Side-chain substitutions in a minibinder against a MafI family immunity protein

The target is a MafI family immunity protein from Teredinibacter turnerae.

Target sequence: MFNLAGEIRQILFSFENSVNGIPCAAKINGFHSGVKDFMLFTLRNAREYLEVGEFLLSFESLCDNLYEIDYPLTKHEIQSLFQIAEIMKLKKERYLFINELGSKISPEEKYSQKSYLS

Starting binder sequence: RSPEARRMFLLYALAAIAVLNESSSDEAEEASRQAARIIHIGFRDGRTPEEVLAELPPLVQDAVRRLQA

Predicted structure:
């Protein structure tokens, strides 16, 4: 049986694992702040929303922040996020942008590139 | 949303992170939590960066100013 809280918890756990592989030195383009710190902050806030039953805020804050830094998503992650959005009955226009984040490289591979380490 | 507005909201999130990096106090953690919520809801509701900045906790507003200096 699928439940909304469980689905969100599962995708947050998956992102925590992928974030662990990001180099601490990697910076967000145009800022001196680290990609890893930004993602950990994002995941912490999304989890806090989840813990108080704010499922929509948890999902939206996660997705908006993923989009903000162009975070690379696997096909499976995109499918999981769409499933969560469908469980919440969101209009497609509110989450379809997630498809733009699809990538064949992992966060570790992306953020190890020279442009992010300078 | 305009590219400039999105860049400002990202700056505000980074300010909240700076507050947490500077202090482990309950005040800093609460300010950071409030900021994250204010930024997200402001972004969702189409509020201007100026409107969002004015609502941020003072600790976070101070951090925004430092990051812009």
């Amino acid at each position: 049986m699928f439940n909304l809280a469980g689905e969100i918890r599962q995708i947050l756990f998956s992102f925590e694992n992928s974030v662990n592989g990001i180099p601490c030195a990697a910076k967000i383009n145009g800022f001196h702040s680290g990609v890893k710190d930004f993602m950990l902050f994002t995941l912490r806030n999304a989890r806090e929303y989840l813990e108080v039953g704010e499922f929509l805020l948890s999902f939206e804050s996660l997705c908006d922040n993923l989009y903000e830094i162009d975070y690379p998503l696997t096909k499976h992650e995109i499918q999981s996020l769409f499933q969560i959005a469908e469980i919440m009955k969101l209009k497609k226009e509110r989450y379809l942008f997630i498809n733009e984040l699809g990538s064949k490289i992992s966060p570790e591979e992306k953020y190890s590139q020279k442009s992010y380490l300078s | 949303r305009s590219p400039e507005a999105r860049r400002m909201f990202l700056l505000y999130a980074l300010a909240a992170i700076a507050v947490l990096n500077e202090s482990s106090s309950d005040e800093a953690e609460e300010a950071s939590r409030q900021a994250a919520r204010i930024i997200h809801i402001g972004f969702r509701d189409g509020r201007t960066p100026e409107e969002v900045l004015a609502e941020l906790p003072p600790l976070v507003q101070d951090a925004v100013r430092r990051l812009q200096a």

All structures and binding outcomes here are computed predictions, and none has been measured experimentally.

In the first step, the R6M+I17N variant is predicted to bind less tightly than the starting design, which remains the parent, the best design so far. On the binder's first helix, R6 grazes the target's Y67 and E68, while I17 packs against its D37, F38 and F41. The variant has no reliable pose. A polar amide probably suits the aromatic patch poorly, although either substitution could be responsible.

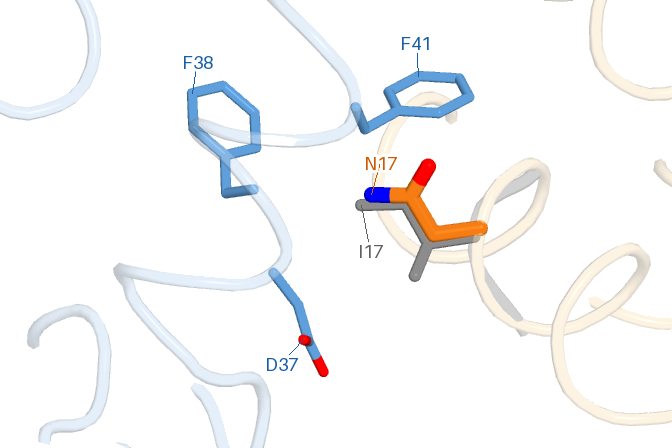
I17N, overlaid on the parent's pose, beside target D37, F38 and F41, with the old side chain gray, the new one orange and target residues blue. In every panel, a dashed line is a polar contact in that particular model; the text counts only contacts that most of the models share.

Where R6E+R37F is made, predicted affinity slips, and the pair is dropped. R37, on the binder's second helix, had rested against target Y49, but the variant cannot be placed with confidence. A glutamate at position 6 might repel target E68, though its effect cannot be separated from that of F37.

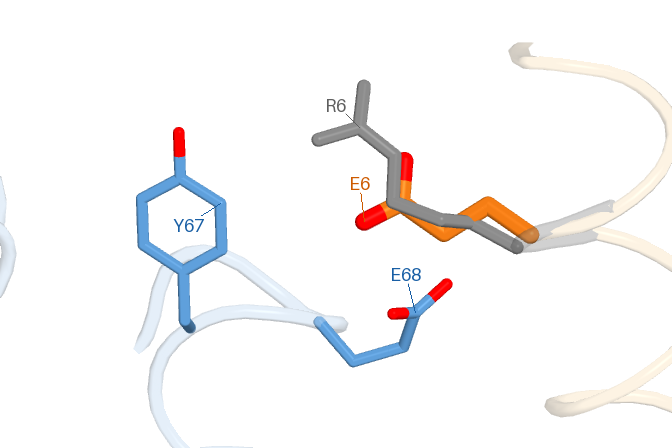
R6E, overlaid on the parent's pose, near target Y67 and E68.

Once A13T is introduced, the binder is predicted to bind far more tightly, and this variant becomes the parent. Alanine on the first helix scarcely reaches target F38 and F41, whereas threonine packs against both, suggesting that its small branched side chain fills a gap. Other contacts shift too, with binder R1 and F9 now engaging target E68.

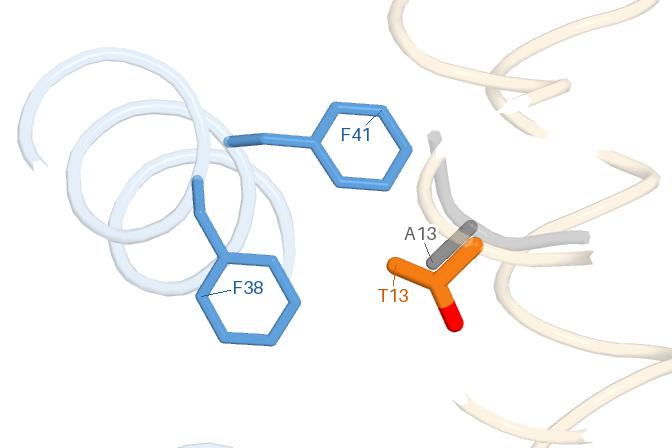
A13T beside target F38 and F41.

The complex with the L10Y+N21Q variant is predicted to be much weaker than the parent's. Tyrosine keeps leucine's contacts with target F31 and F38, adds H32 and I69, and hydrogen-bonds to the backbone of H32 and S33. Position 21 only brushes target D37 in either form. Binder L14, however, loses target F31 and S33, so the larger ring may gain its contacts at a neighbor's expense. Neither substitution is kept.

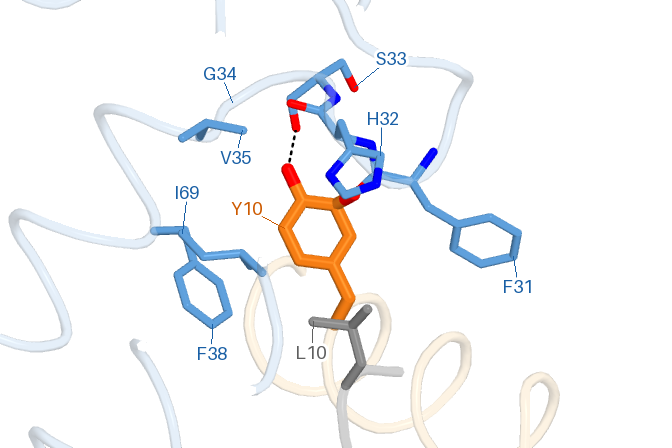
L10Y among target F31, H32, S33, F38 and I69.

With R33K, predicted affinity is essentially preserved, and the parent stays. On the second helix, lysine keeps arginine's salt bridge to target E48, and the close approach to the like-charged target R44 disappears. Either positive side chain appears to serve.

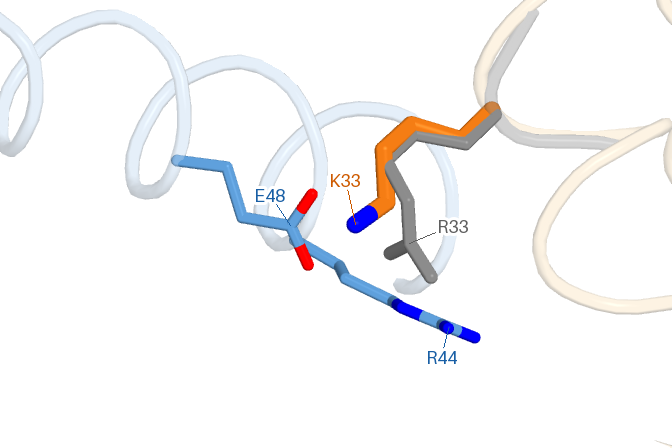
R33K near target R44 and E48.

Once R6L+L10N is introduced, the design becomes a far weaker binder in the prediction and is set aside. In the parent, R6 lies against target Y67 and forms a salt bridge with E68, while L10 packs on target F31 and F38. No dependable pose emerges for the variant. Removing both a charge pair and a hydrophobic contact plausibly accounts for the decline.

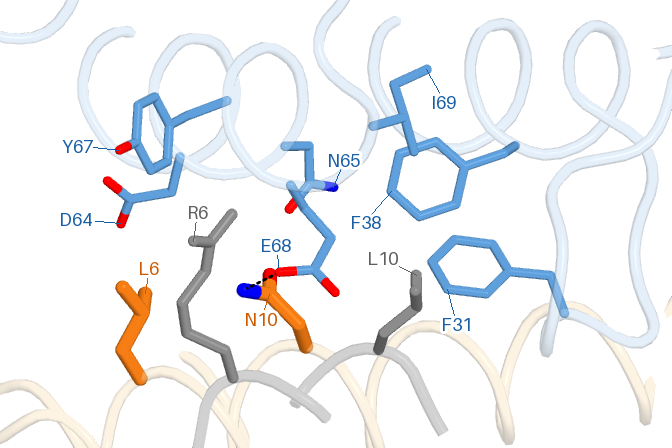
R6L+L10N with target F31, F38, Y67 and E68 among the surrounding residues.

The R37W variant is expected to bind less tightly than the parent and is not retained. In this parent, R37 forms a salt bridge with target E54, which tryptophan trades for packing on target L57. The added hydrophobic surface apparently does not repay the lost charge pair.

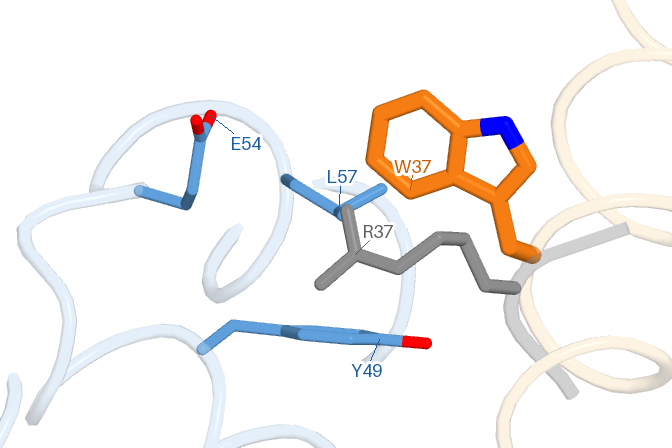
R37W near target Y49, E54 and L57.

Where H40F is made, computed affinity holds about level, leaving the parent in place. Histidine on the second helix touches target S61, and phenylalanine extends this to L57, E60 and D64. The wider contact brings no clear gain, perhaps because much of that surface is acidic and offers a nonpolar ring little.

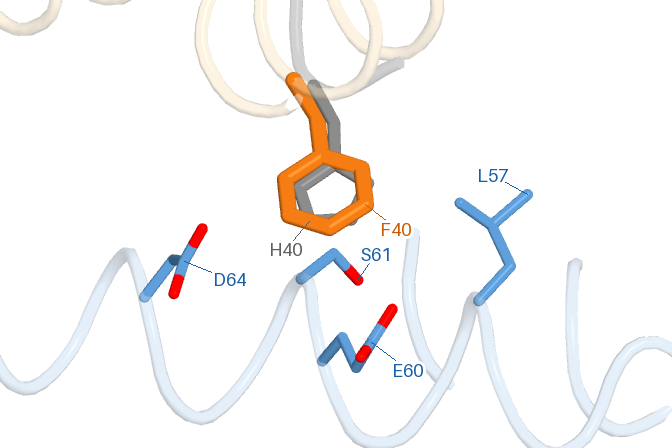
H40F against target L57, E60, S61 and D64.

Once R33N is introduced, the binder is predicted to be weaker, and the substitution is discarded. The short, neutral asparagine hydrogen-bonds to target R44 but gives up the salt bridge to target E48. Since lysine is tolerated, a positive charge that reaches E48 seems to matter more than relief from the nearby like charge.

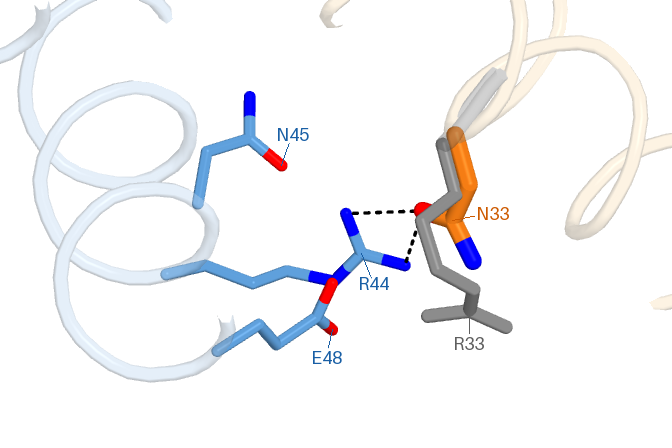
R33N near target R44, N45 and E48.

The complex with the L20E+Q68L variant is predicted to be tighter, making it the new parent. On the first helix, L20 had packed on target F41, and glutamate instead forms a salt bridge with target R44. Binder position 68, on the fourth helix, makes no lasting contact before or after. The new charge pair is the likelier explanation, but it is not tested alone.

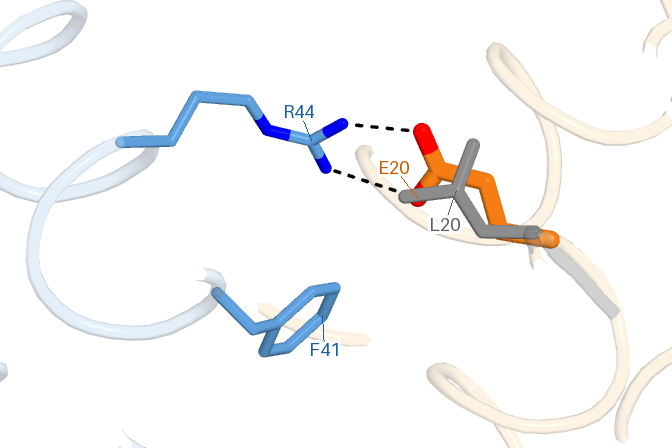
L20E near target F41 and R44.

With L14N+E20Y, modelled affinity falls, and the parent is unchanged. On the first helix, L14 packs against target F31, S33 and F38, while asparagine keeps only S33, to which it hydrogen-bonds. Tyrosine at position 20 lies against target R44 but cannot form the salt bridge. Either the lost aromatic contacts or the lost charge could be the cause.

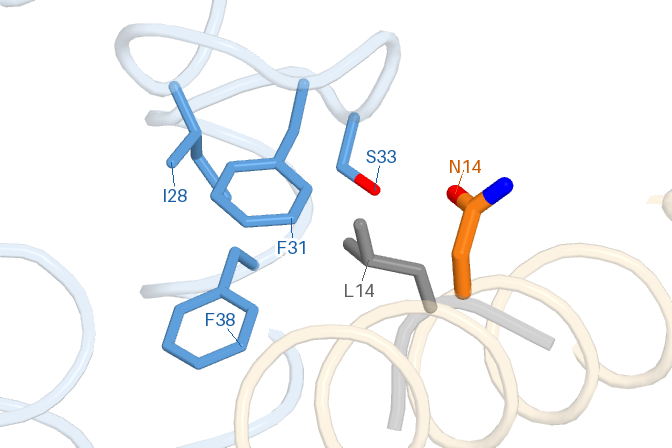
L14N near target I28, F31, S33 and F38.

Once F9L+R33Q is introduced, the design is predicted to be a much weaker binder, and the pair is left behind. F9, on the first helix, packs on target E68, whereas leucine finds no stable contact. Glutamine at position 33 reduces the salt bridge with target E48 to a hydrogen bond. This agrees with the asparagine result, though the missing ring may contribute as well.

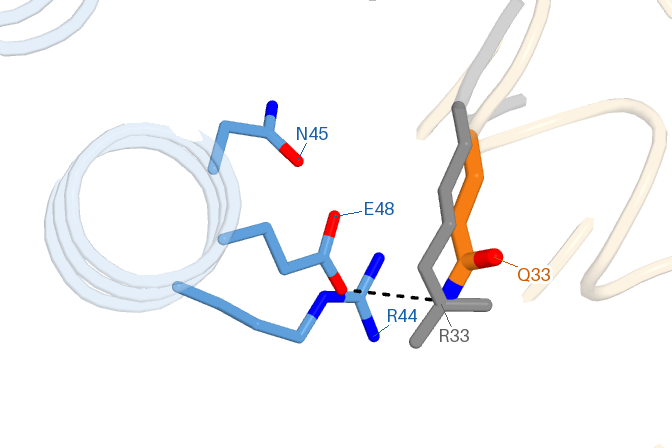
R33Q near target R44, N45 and E48.

The A16F variant is computed to bind far less tightly than the parent and is not carried forward. Alanine on the first helix only skims target F41. Phenylalanine packs against it, but binder T13 loses its own contact with that ring. The bulky side chain probably disrupts a fit that was already snug.

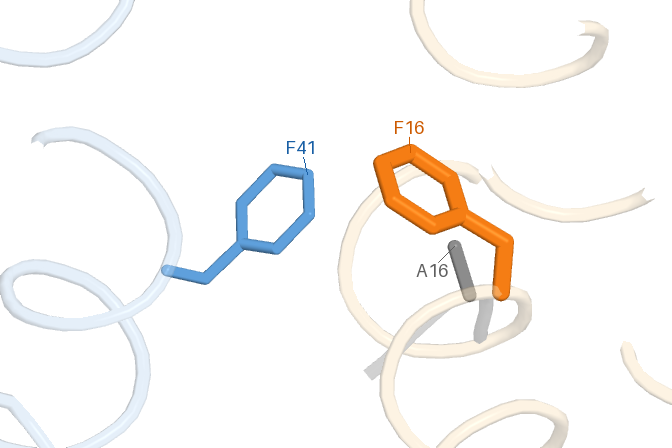
A16F beside target F41.

Where R33K is made in the present parent, predicted affinity is again preserved, and arginine stays. Both side chains pack against target R44 and E48 and form the salt bridge to E48, consistent with a need for length and positive charge.

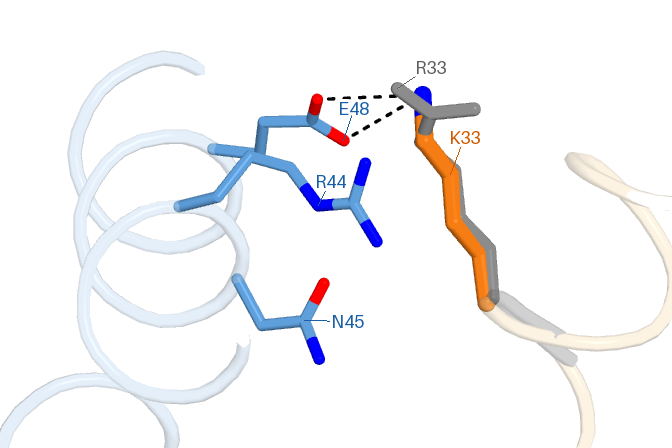
R33K near target R44, N45 and E48.

Once L14F+R44K is introduced, the design becomes a tighter binder in the prediction and takes over as parent. Phenylalanine keeps target S33 and F38 and exchanges F31 for I28. On the binder's second helix, R44 had formed a salt bridge with target E60, while K44 packs against E60 and pairs with target D64. A ring plausibly suits the first, largely hydrophobic site and a lysine the second, acidic one, but their shares of the gain are unknown.

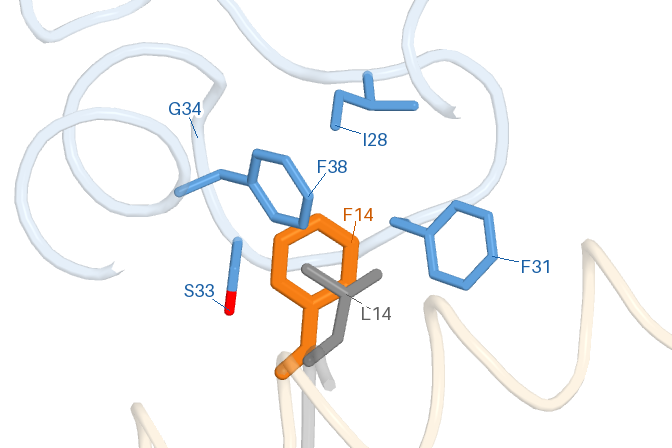
L14F among target I28, F31, S33, G34 and F38.

The complex with R33K added to this parent is predicted to be about as tight as before, so the substitution is not adopted. Lysine reproduces arginine's contacts, including the salt bridge to target E48. Binder E29 comes close to that same glutamate, at no evident cost.

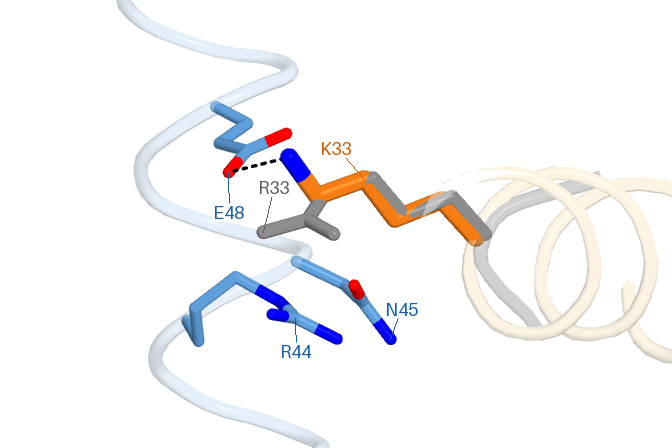
R33K beside target R44, N45 and E48.

The best design overall carries A13T+L14F+L20E+R44K+Q68L. It has a confidently modelled interface and is predicted to bind far more tightly than the starting design.

Final binder sequence: RSPEARRMFLLYTFAAIAVENESSSDEAEEASRQAARIIHIGFKDGRTPEEVLAELPPLVQDAVRRLLA

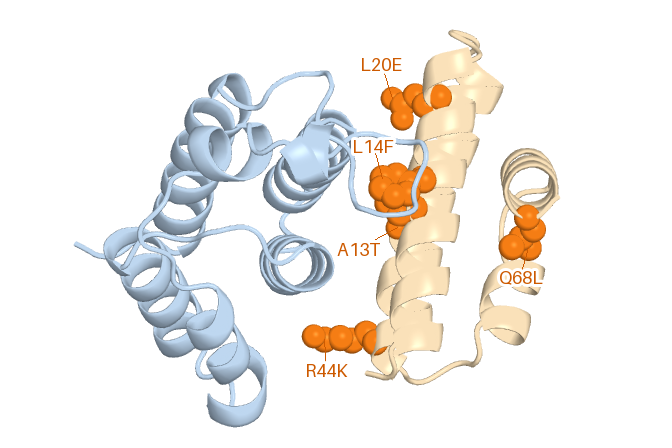
The whole final complex, with the target pale blue, the binder pale orange and side chains that differ from the start as orange spheres.

The predictions favor a binder whose first helix covers the target's F31, F38 and F41 with side chains of well-matched size. That means leucine at binder position 10, threonine at 13, a hydrophobic residue such as phenylalanine at 14, isoleucine at 17 and a small alanine at 16. Threonine 13 has the clearest support, as it brings a large predicted gain on its own.

Around this core, the predictions favor complementary charges. Binder E20 faces target R44, arginine or lysine at binder 33 faces target E48, and binder R37 faces target E54. Binder K44 meets target E60 and D64, while binder R1, R6 and F9 gather around target E68. Binder position 40 accepts histidine or phenylalanine.

The changes to avoid are a bulky ring at binder position 16 and the loss of positive charge at 33 or 37. Paired substitutions also argue, less directly, against asparagine at 10, 14 or 17, tyrosine at 10 or 20, and replacing R6 or F9. In these models, extra contacts are a poor trade when they displace a neighbor or cost a salt bridge.